# Editing a minibinder against a BolA-like protein

The target is a BolA-like protein from Aconoidasida, or possibly one domain of it.

Target sequence: MMALVEEKIRSALSPSILRLVDKSGGCGASFEAVIVSTMFEGKSLIDRHRLVNAAIAEEMSTIHAFSMKCHTPKEWEEKNKSQ

Starting minibinder: QMNFLDFLFILEEILEDGINVKDLEDLIKELREQFFNSKRKLSEEMIKMAEKLIKILEKMEKEYAGIDEELGKAIKRAKDLLKYILEKAKKNQ

In silico complex, binder last:
Amino acid sequence: MMALVEEKIRSALSPSILRLVDKSGGCGASFEAVIVSTMFEGKSLIDRHRLVNAAIAEEMSTIHAFSMKCHTPKEWEEKNKSQ
Amino acid sequence: QMNFLDFLFILEEILEDGINVKDLEDLIKELREQFFNSKRKLSEEMIKMAEKLIKILEKMEKEYAGIDEELGKAIKRAKDLLKYILEKAKKNQ
């Protein structure tokens, strides 16, 4: 379940960072994600979320909640410079 | 297809990661559209999430009062929209 979601996101978005957590105790019902990808460049926040939803559309039909943060690499670097 | 809860999670992201006025205004439009498309019904989870976000928005509205007028107006619009949606959703139950 989580491995399939991860594989599909990697295949569709080629993220430089992908952090995916199952919040439902392994049931695959609720996820939190951080996704950093160049494919988000020039896209509104809502359109970024639409891209991810499209990549895992089949799995989304069975997922109750998918919370995510979608950043470009530049945004991610600026957010984490002190790290 | 994204639903109302998905857009509530986006609102939470905006509030946690630094508010961009354009992103917030775009989200306000989507929340209105999704509420009308849902025939003005919300699940208990959606109601709880909306109530949580209203409290956060009220706090932020006070924090930005007199500091950033454009941002404060967008925050107030988001808060007012969620309050309106909750009022209408509760009336339908």

All structures and outcomes here come from computation, and none has been measured experimentally.

## Design 1

What does histidine in place of the binder's Leu27 do?

Prediction: The modelled interface deteriorates sharply relative to the incumbent, the best design so far, which here is the starting sequence. Leu27, on helix 2, only grazes target Ile46, and the variant cannot be placed reliably. So small a contact hardly explains the loss, though a polar ring might disturb the binder's own packing.

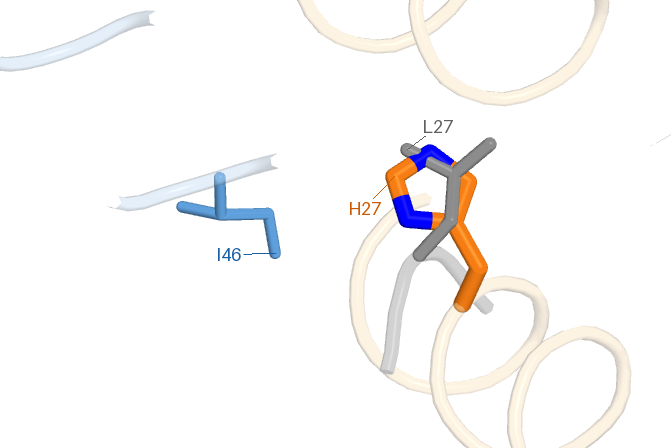
Histidine in place of Leu27 near target Ile46, with the old side chain gray, the new one orange and the target blue. These views use one predicted model apiece and draw its polar contacts as dashes; the discussion ignores those that don't recur across predictions.

## Design 2

How does the binder fare with tyrosine in place of Ile10?

Prediction: The modelled interface deteriorates greatly. Ile10, on helix 1, rests against Leu45, Ile46 and His49 of a target helix. With tyrosine, no dependable binding arrangement emerges, perhaps because the ring is too bulky for this spot.

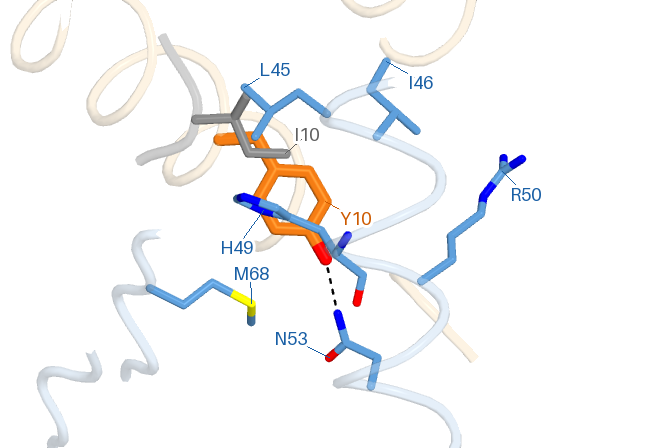
Tyrosine in place of Ile10, with target Leu45, Ile46 and His49.

## Design 3

What follows from tryptophan in place of the binder's Phe9, tyrosine in place of Asp26 and methionine in place of Leu27?

Prediction: A large deterioration of the modelled interface follows. Phe9 lies along the target strand at Ala65, Phe66 and Ser67, while Asp26 and Leu27 just brush target Ile46. Tryptophan may overcrowd the strand, but the variant's placement is uncertain and no edit can be singled out.

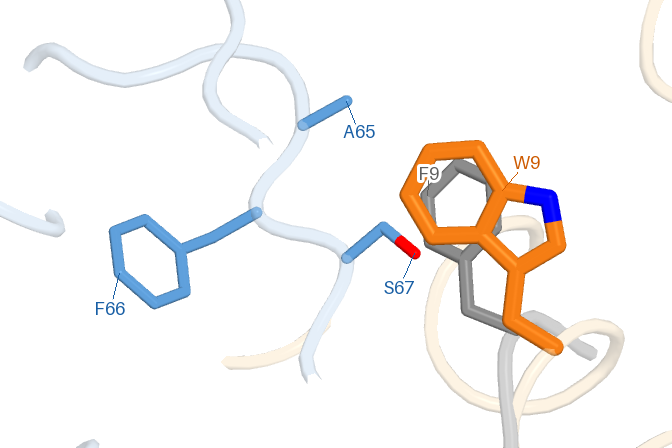
Tryptophan in place of Phe9, beside target Ala65, Phe66 and Ser67.

## Design 4

What if binder helix 1 has asparagine in place of Asp6, tryptophan in place of Phe7 and tyrosine in place of Glu13?

Prediction: The modelled interface deteriorates. Asp6 and Phe7 make only glancing contact with target Asn53 and Ile46, respectively. Glu13 sits against target Leu45 and Lys69 and hydrogen-bonds to His49 and the Cys70 backbone. Disrupting those bonds is a plausible cause, although the edits come together and leave no trustworthy arrangement to inspect.

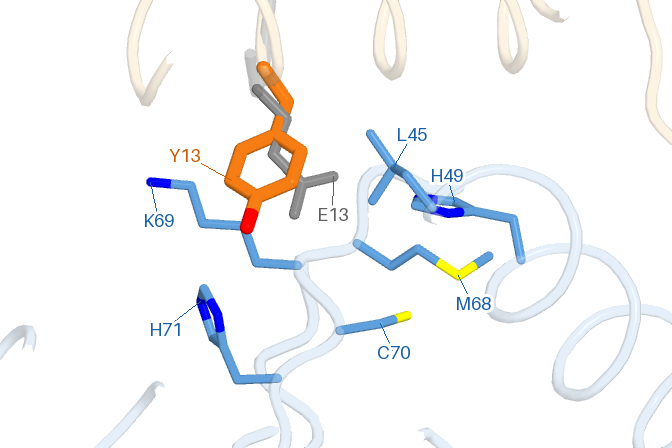
Tyrosine in place of Glu13, among target Leu45, His49, Lys69 and Cys70.

## Design 5

What comes of alanine in place of the binder's Asp17?

Prediction: Here the modelled interface deteriorates. Asp17, on helix 1, forms salt bridges with target Lys69 and Lys79. Alanine cannot make these, and the variant's position on the target is unclear, which suggests that the negative charge helps anchor the helix.

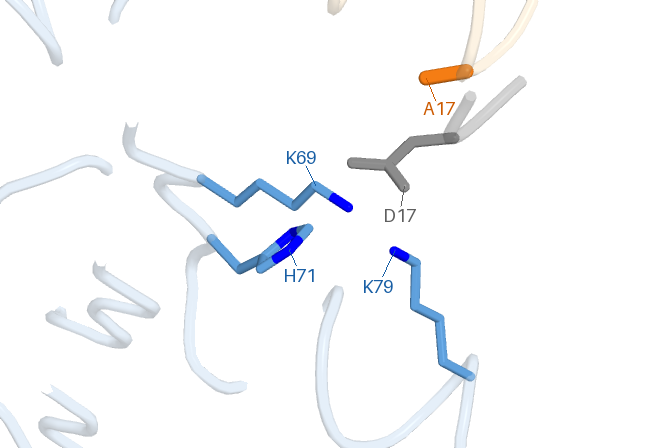
Alanine in place of Asp17, near target Lys69 and Lys79.

## Design 6

How does the binder do with glutamine in place of Glu13 and glutamate in place of Asp26?

Prediction: The modelled interface improves, and this design becomes the incumbent. Gln13 preserves the packing and hydrogen bonds of Glu13, so these appear not to need a charge. The longer Glu26 leans on target Ile46 and hydrogen-bonds to Ser44, although it approaches the similarly charged Asp47.

Elsewhere, binder Glu12 gains a salt bridge with target Lys69, binder Asp23 bonds to the Leu45 backbone, and binder Glu45 stops packing against His64. Either edit, or both, could supply the benefit.

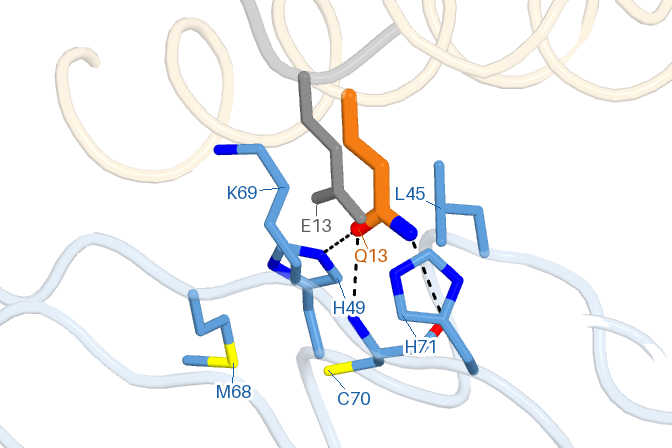
Glutamine in place of Glu13, among target Leu45, His49, Lys69 and Cys70.

## Design 7

What happens with arginine in place of the binder's Leu5 and threonine in place of Ile10?

Prediction: The modelled interface deteriorates severely. Arg5 trades leucine's packing on target Ala65 for contact with His64 and hydrogen bonds to the Ile63 and His64 backbone. Thr10 keeps isoleucine's neighbors and adds a hydrogen bond to target His49, while binder Glu12 loses its bridge to Lys69. The new bonds apparently fail to make up for what is surrendered.

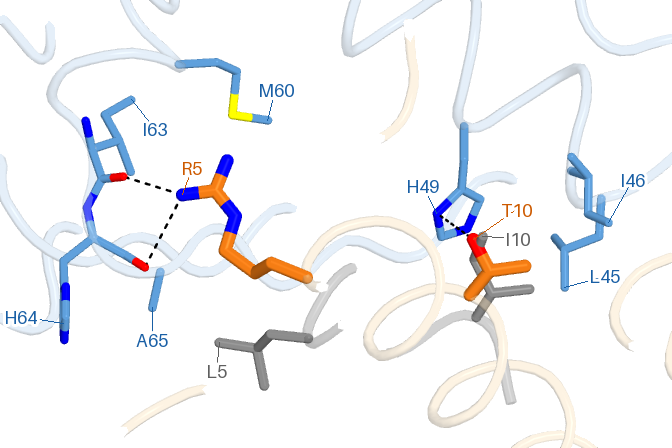
Threonine in place of Ile10 and arginine in place of Leu5, with target Leu45, Ile46, His49, His64 and Ala65.

## Design 8

What is the effect of lysine in place of the binder's Glu12 and histidine in place of Glu26?

Prediction: The pair makes the modelled interface deteriorate. Lys12 has no lasting target contact, and its charge would tend to repel Glu12's former partner, Lys69, which binder Asp17 now engages. His26 stays against target Ile46 and removes the like-charge pairing with Asp47, but loses the bond to Ser44. Both losses may contribute.

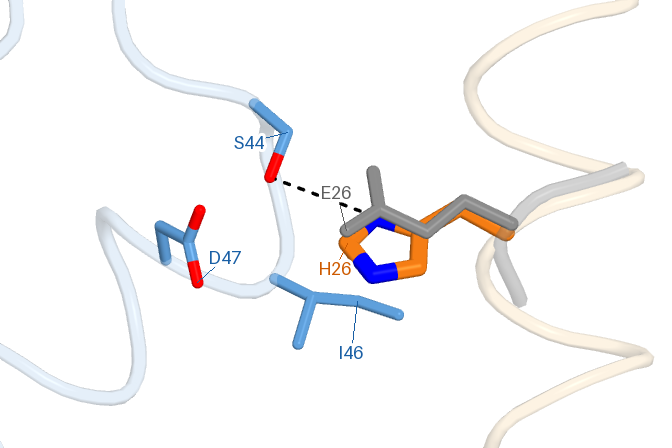
Histidine in place of Glu26, near target Ser44, Ile46 and Asp47.

## Design 9

What does arginine in place of the binder's Leu5 do alone?

Prediction: The modelled interface deteriorates. Arg5 hydrogen-bonds to the backbone of target His64, but the packing on Ala65 and binder Glu12's bridge to Lys69 both disappear. Nonpolar contact seems more useful here than an exposed hydrogen bond. The loss is milder than in Design 7, suggesting that Thr10 adds to the damage there.

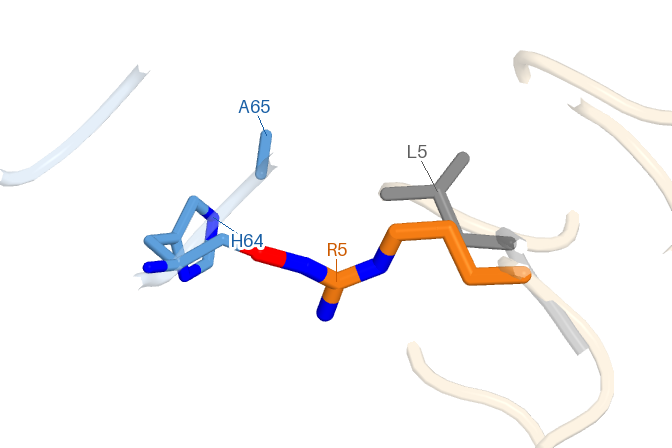
Arginine in place of Leu5, beside target His64 and Ala65.

## Design 10

How does the binder respond to glutamine in place of Glu12 and threonine in place of Ile14?

Prediction: Its modelled interface deteriorates. Neutral Gln12 gives up the salt bridge to target Lys69, and the smaller Thr14 scarcely reaches Leu45, which isoleucine packs against. Hydrogen bonds also vanish from binder Gln13 to His49, Asp23 to the Leu45 backbone and Glu26 to Ser44. The fit seems to loosen broadly, with either edit possibly responsible.

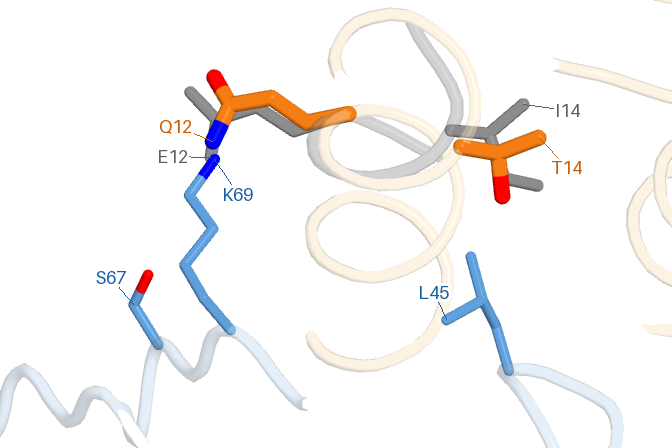
Glutamine in place of Glu12 and threonine in place of Ile14, with target Leu45, Ser67 and Lys69.

## Design 11

What results from lysine in place of the binder's Phe9 and alanine in place of Glu30?

Prediction: The modelled interface deteriorates drastically, and no reliable placement is found. Lysine lacks the flat ring that Phe9 lays on the target strand. On helix 2, alanine cannot reproduce Glu30's salt bridge with target Arg50 and offers less surface to Ile46. The costs cannot be separated.

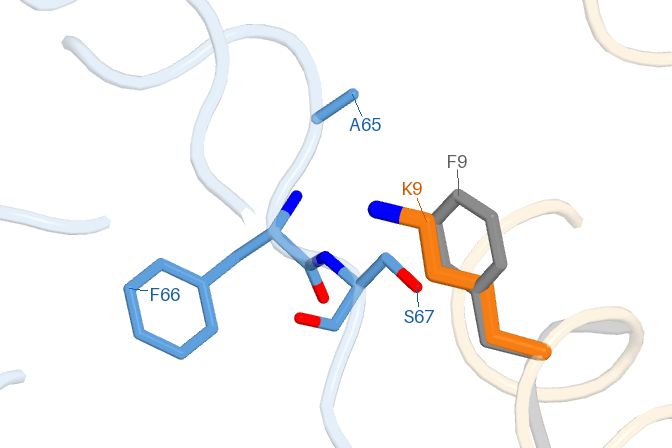
Lysine in place of Phe9, laid onto the earlier design's pose beside target Ala65, Phe66 and Ser67.

## Design 12

What about leucine in place of the binder's Met2 and threonine in place of Ile10?

Prediction: Together they make the modelled interface deteriorate. Met2, in the opening loop, contacts target His49, Arg50 and Asn53, whereas the shorter leucine misses His49. Thr10 again hydrogen-bonds to His49, and binder Asp23 loses its bond to the Leu45 backbone. Methionine's reach may matter, but it is not tested separately.

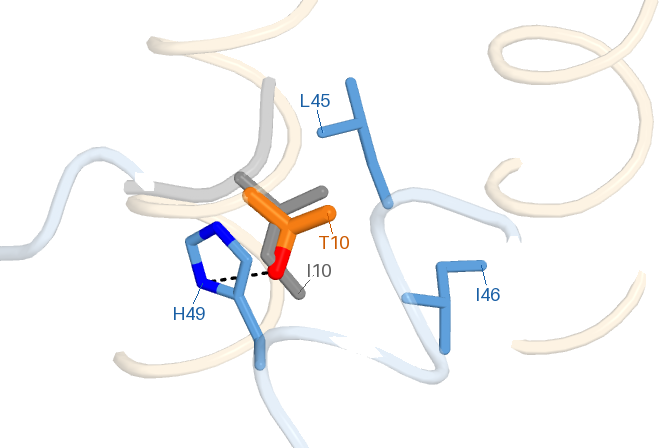
Threonine in place of Ile10, against target Leu45, Ile46 and His49.

## Design 13

What changes with tyrosine in place of the binder's Phe7?

Prediction: The modelled interface deteriorates. Phe7 has no persistent target contact in the incumbent, and Tyr7 only skims Ile46 and Arg50. Meanwhile, binder Glu12 loses its bridge to Lys69 and Gln13 its bond to His49. The added hydroxyl may nudge helix 1 out of position.

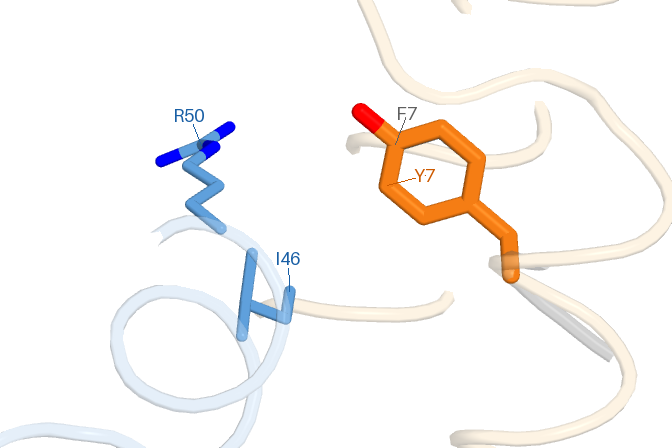
Tyrosine in place of Phe7, near target Ile46 and Arg50.

## Design 14

How do arginine in place of the binder's Leu5, tyrosine in place of Phe7 and threonine in place of Ile10 combine?

Prediction: In combination, the modelled interface deteriorates. Arg5 leaves target Ala65 for Ile63 and His64, Tyr7 grazes Ile46 and Arg50, and Thr10 bonds to His49. Binder Glu12's salt bridge and Asp23's hydrogen bond are lost. The result fits the individual costs of Arg5 and Tyr7, but the contacts do not explain why it is milder than Design 7.

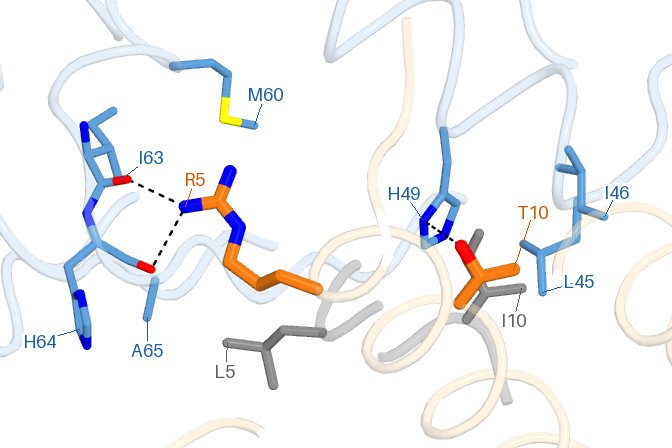
Threonine in place of Ile10 and arginine in place of Leu5, with target Ile46, His49, Ile63, His64 and Ala65.

## Design 15

What happens with threonine in place of the binder's Ile10, arginine in place of Asn37 and lysine in place of Glu44?

Prediction: The modelled interface improves, and all three edits pass into the new incumbent. Thr10 releases target Leu45, stays against Ile46 and His49, and hydrogen-bonds to His49. Binder Glu26 exchanges its bond to Ser44 for a salt bridge with Arg50, and Asp23 lets go of the Leu45 backbone.

Positions 37 and 44, on helices 2 and 3, have no sustained target contact before or after, so any effect is presumably indirect. Thr10 also appears in designs that lose ground and cannot take the credit alone.

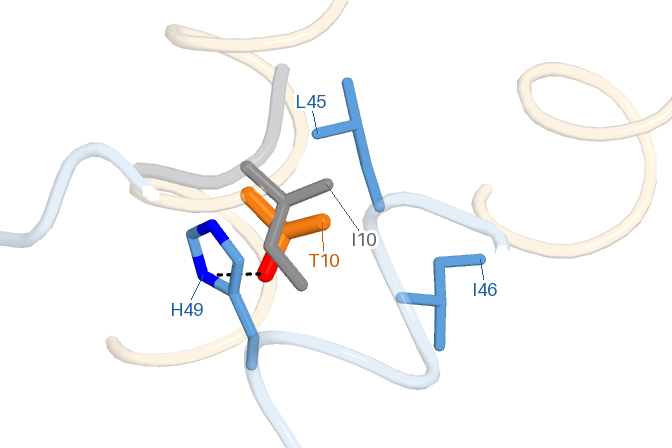
Threonine in place of Ile10, near target Leu45, Ile46 and His49.

## Design 16

What does valine in place of the binder's Leu27 do?

Prediction: The modelled interface improves, making this the incumbent. Leu27 now packs against target Ile46. Valine withdraws to a light touch, and binder Phe7 comes to rest on Ile46. A compact nonpolar residue may leave room for that ring, which would fit the poor results of designs carrying the larger histidine or methionine.

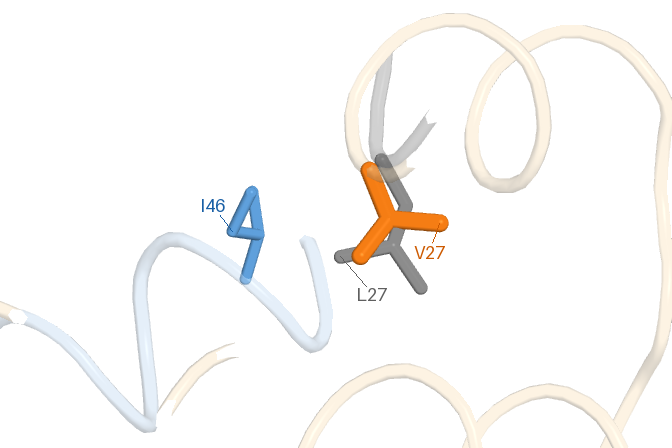
Valine in place of Leu27, beside target Ile46.

## What the target wants

Design 16 is the best overall, with a confidently modelled interface that improves greatly on the start. It carries Thr10, Gln13, Glu26, Val27, Arg37 and Lys44.

Final sequence: QMNFLDFLFTLEQILEDGINVKDLEEVIKELREQFFRSKRKLSKEMIKMAEKLIKILEKMEKEYAGIDEELGKAIKRAKDLLKYILEKAKKNQ

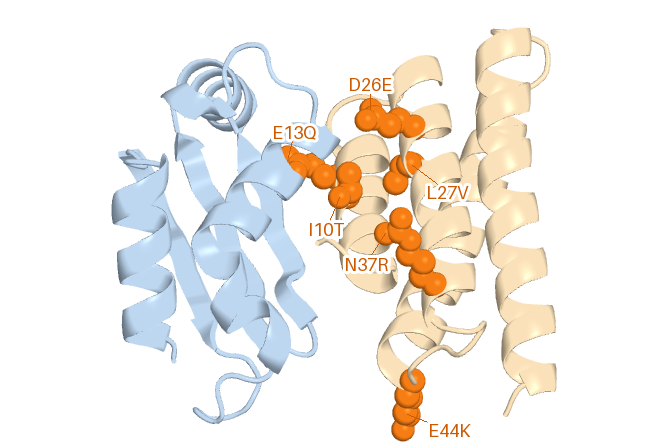
The final complex, with the target pale blue, the binder pale orange and the changed side chains as orange spheres.

The predictions favor nonpolar cover on two target surfaces. Binder Leu5 and Phe9 lie on the strand around Ala65, while Met2, Phe7 and Ile14 meet the helix from Leu45 to Asn53. Near target Ile46, they favor a compact side chain at binder position 10 and a small nonpolar one at 27.

They also favor a hydrogen-bonding side chain such as glutamine at 13, reaching target His49 and the Cys70 backbone. Acidic residues at binder positions 12, 16 and 17 complement Lys69 and Lys79, and those at 26 and 30 complement Arg50.

The clearest things to avoid, according to the predictions, are tyrosine at 7 or 10, histidine at 27, arginine at 5 and removing the charge at 17. Replacing Phe9 or the acids at 12 and 30 also looks risky, though that evidence comes only from combined edits.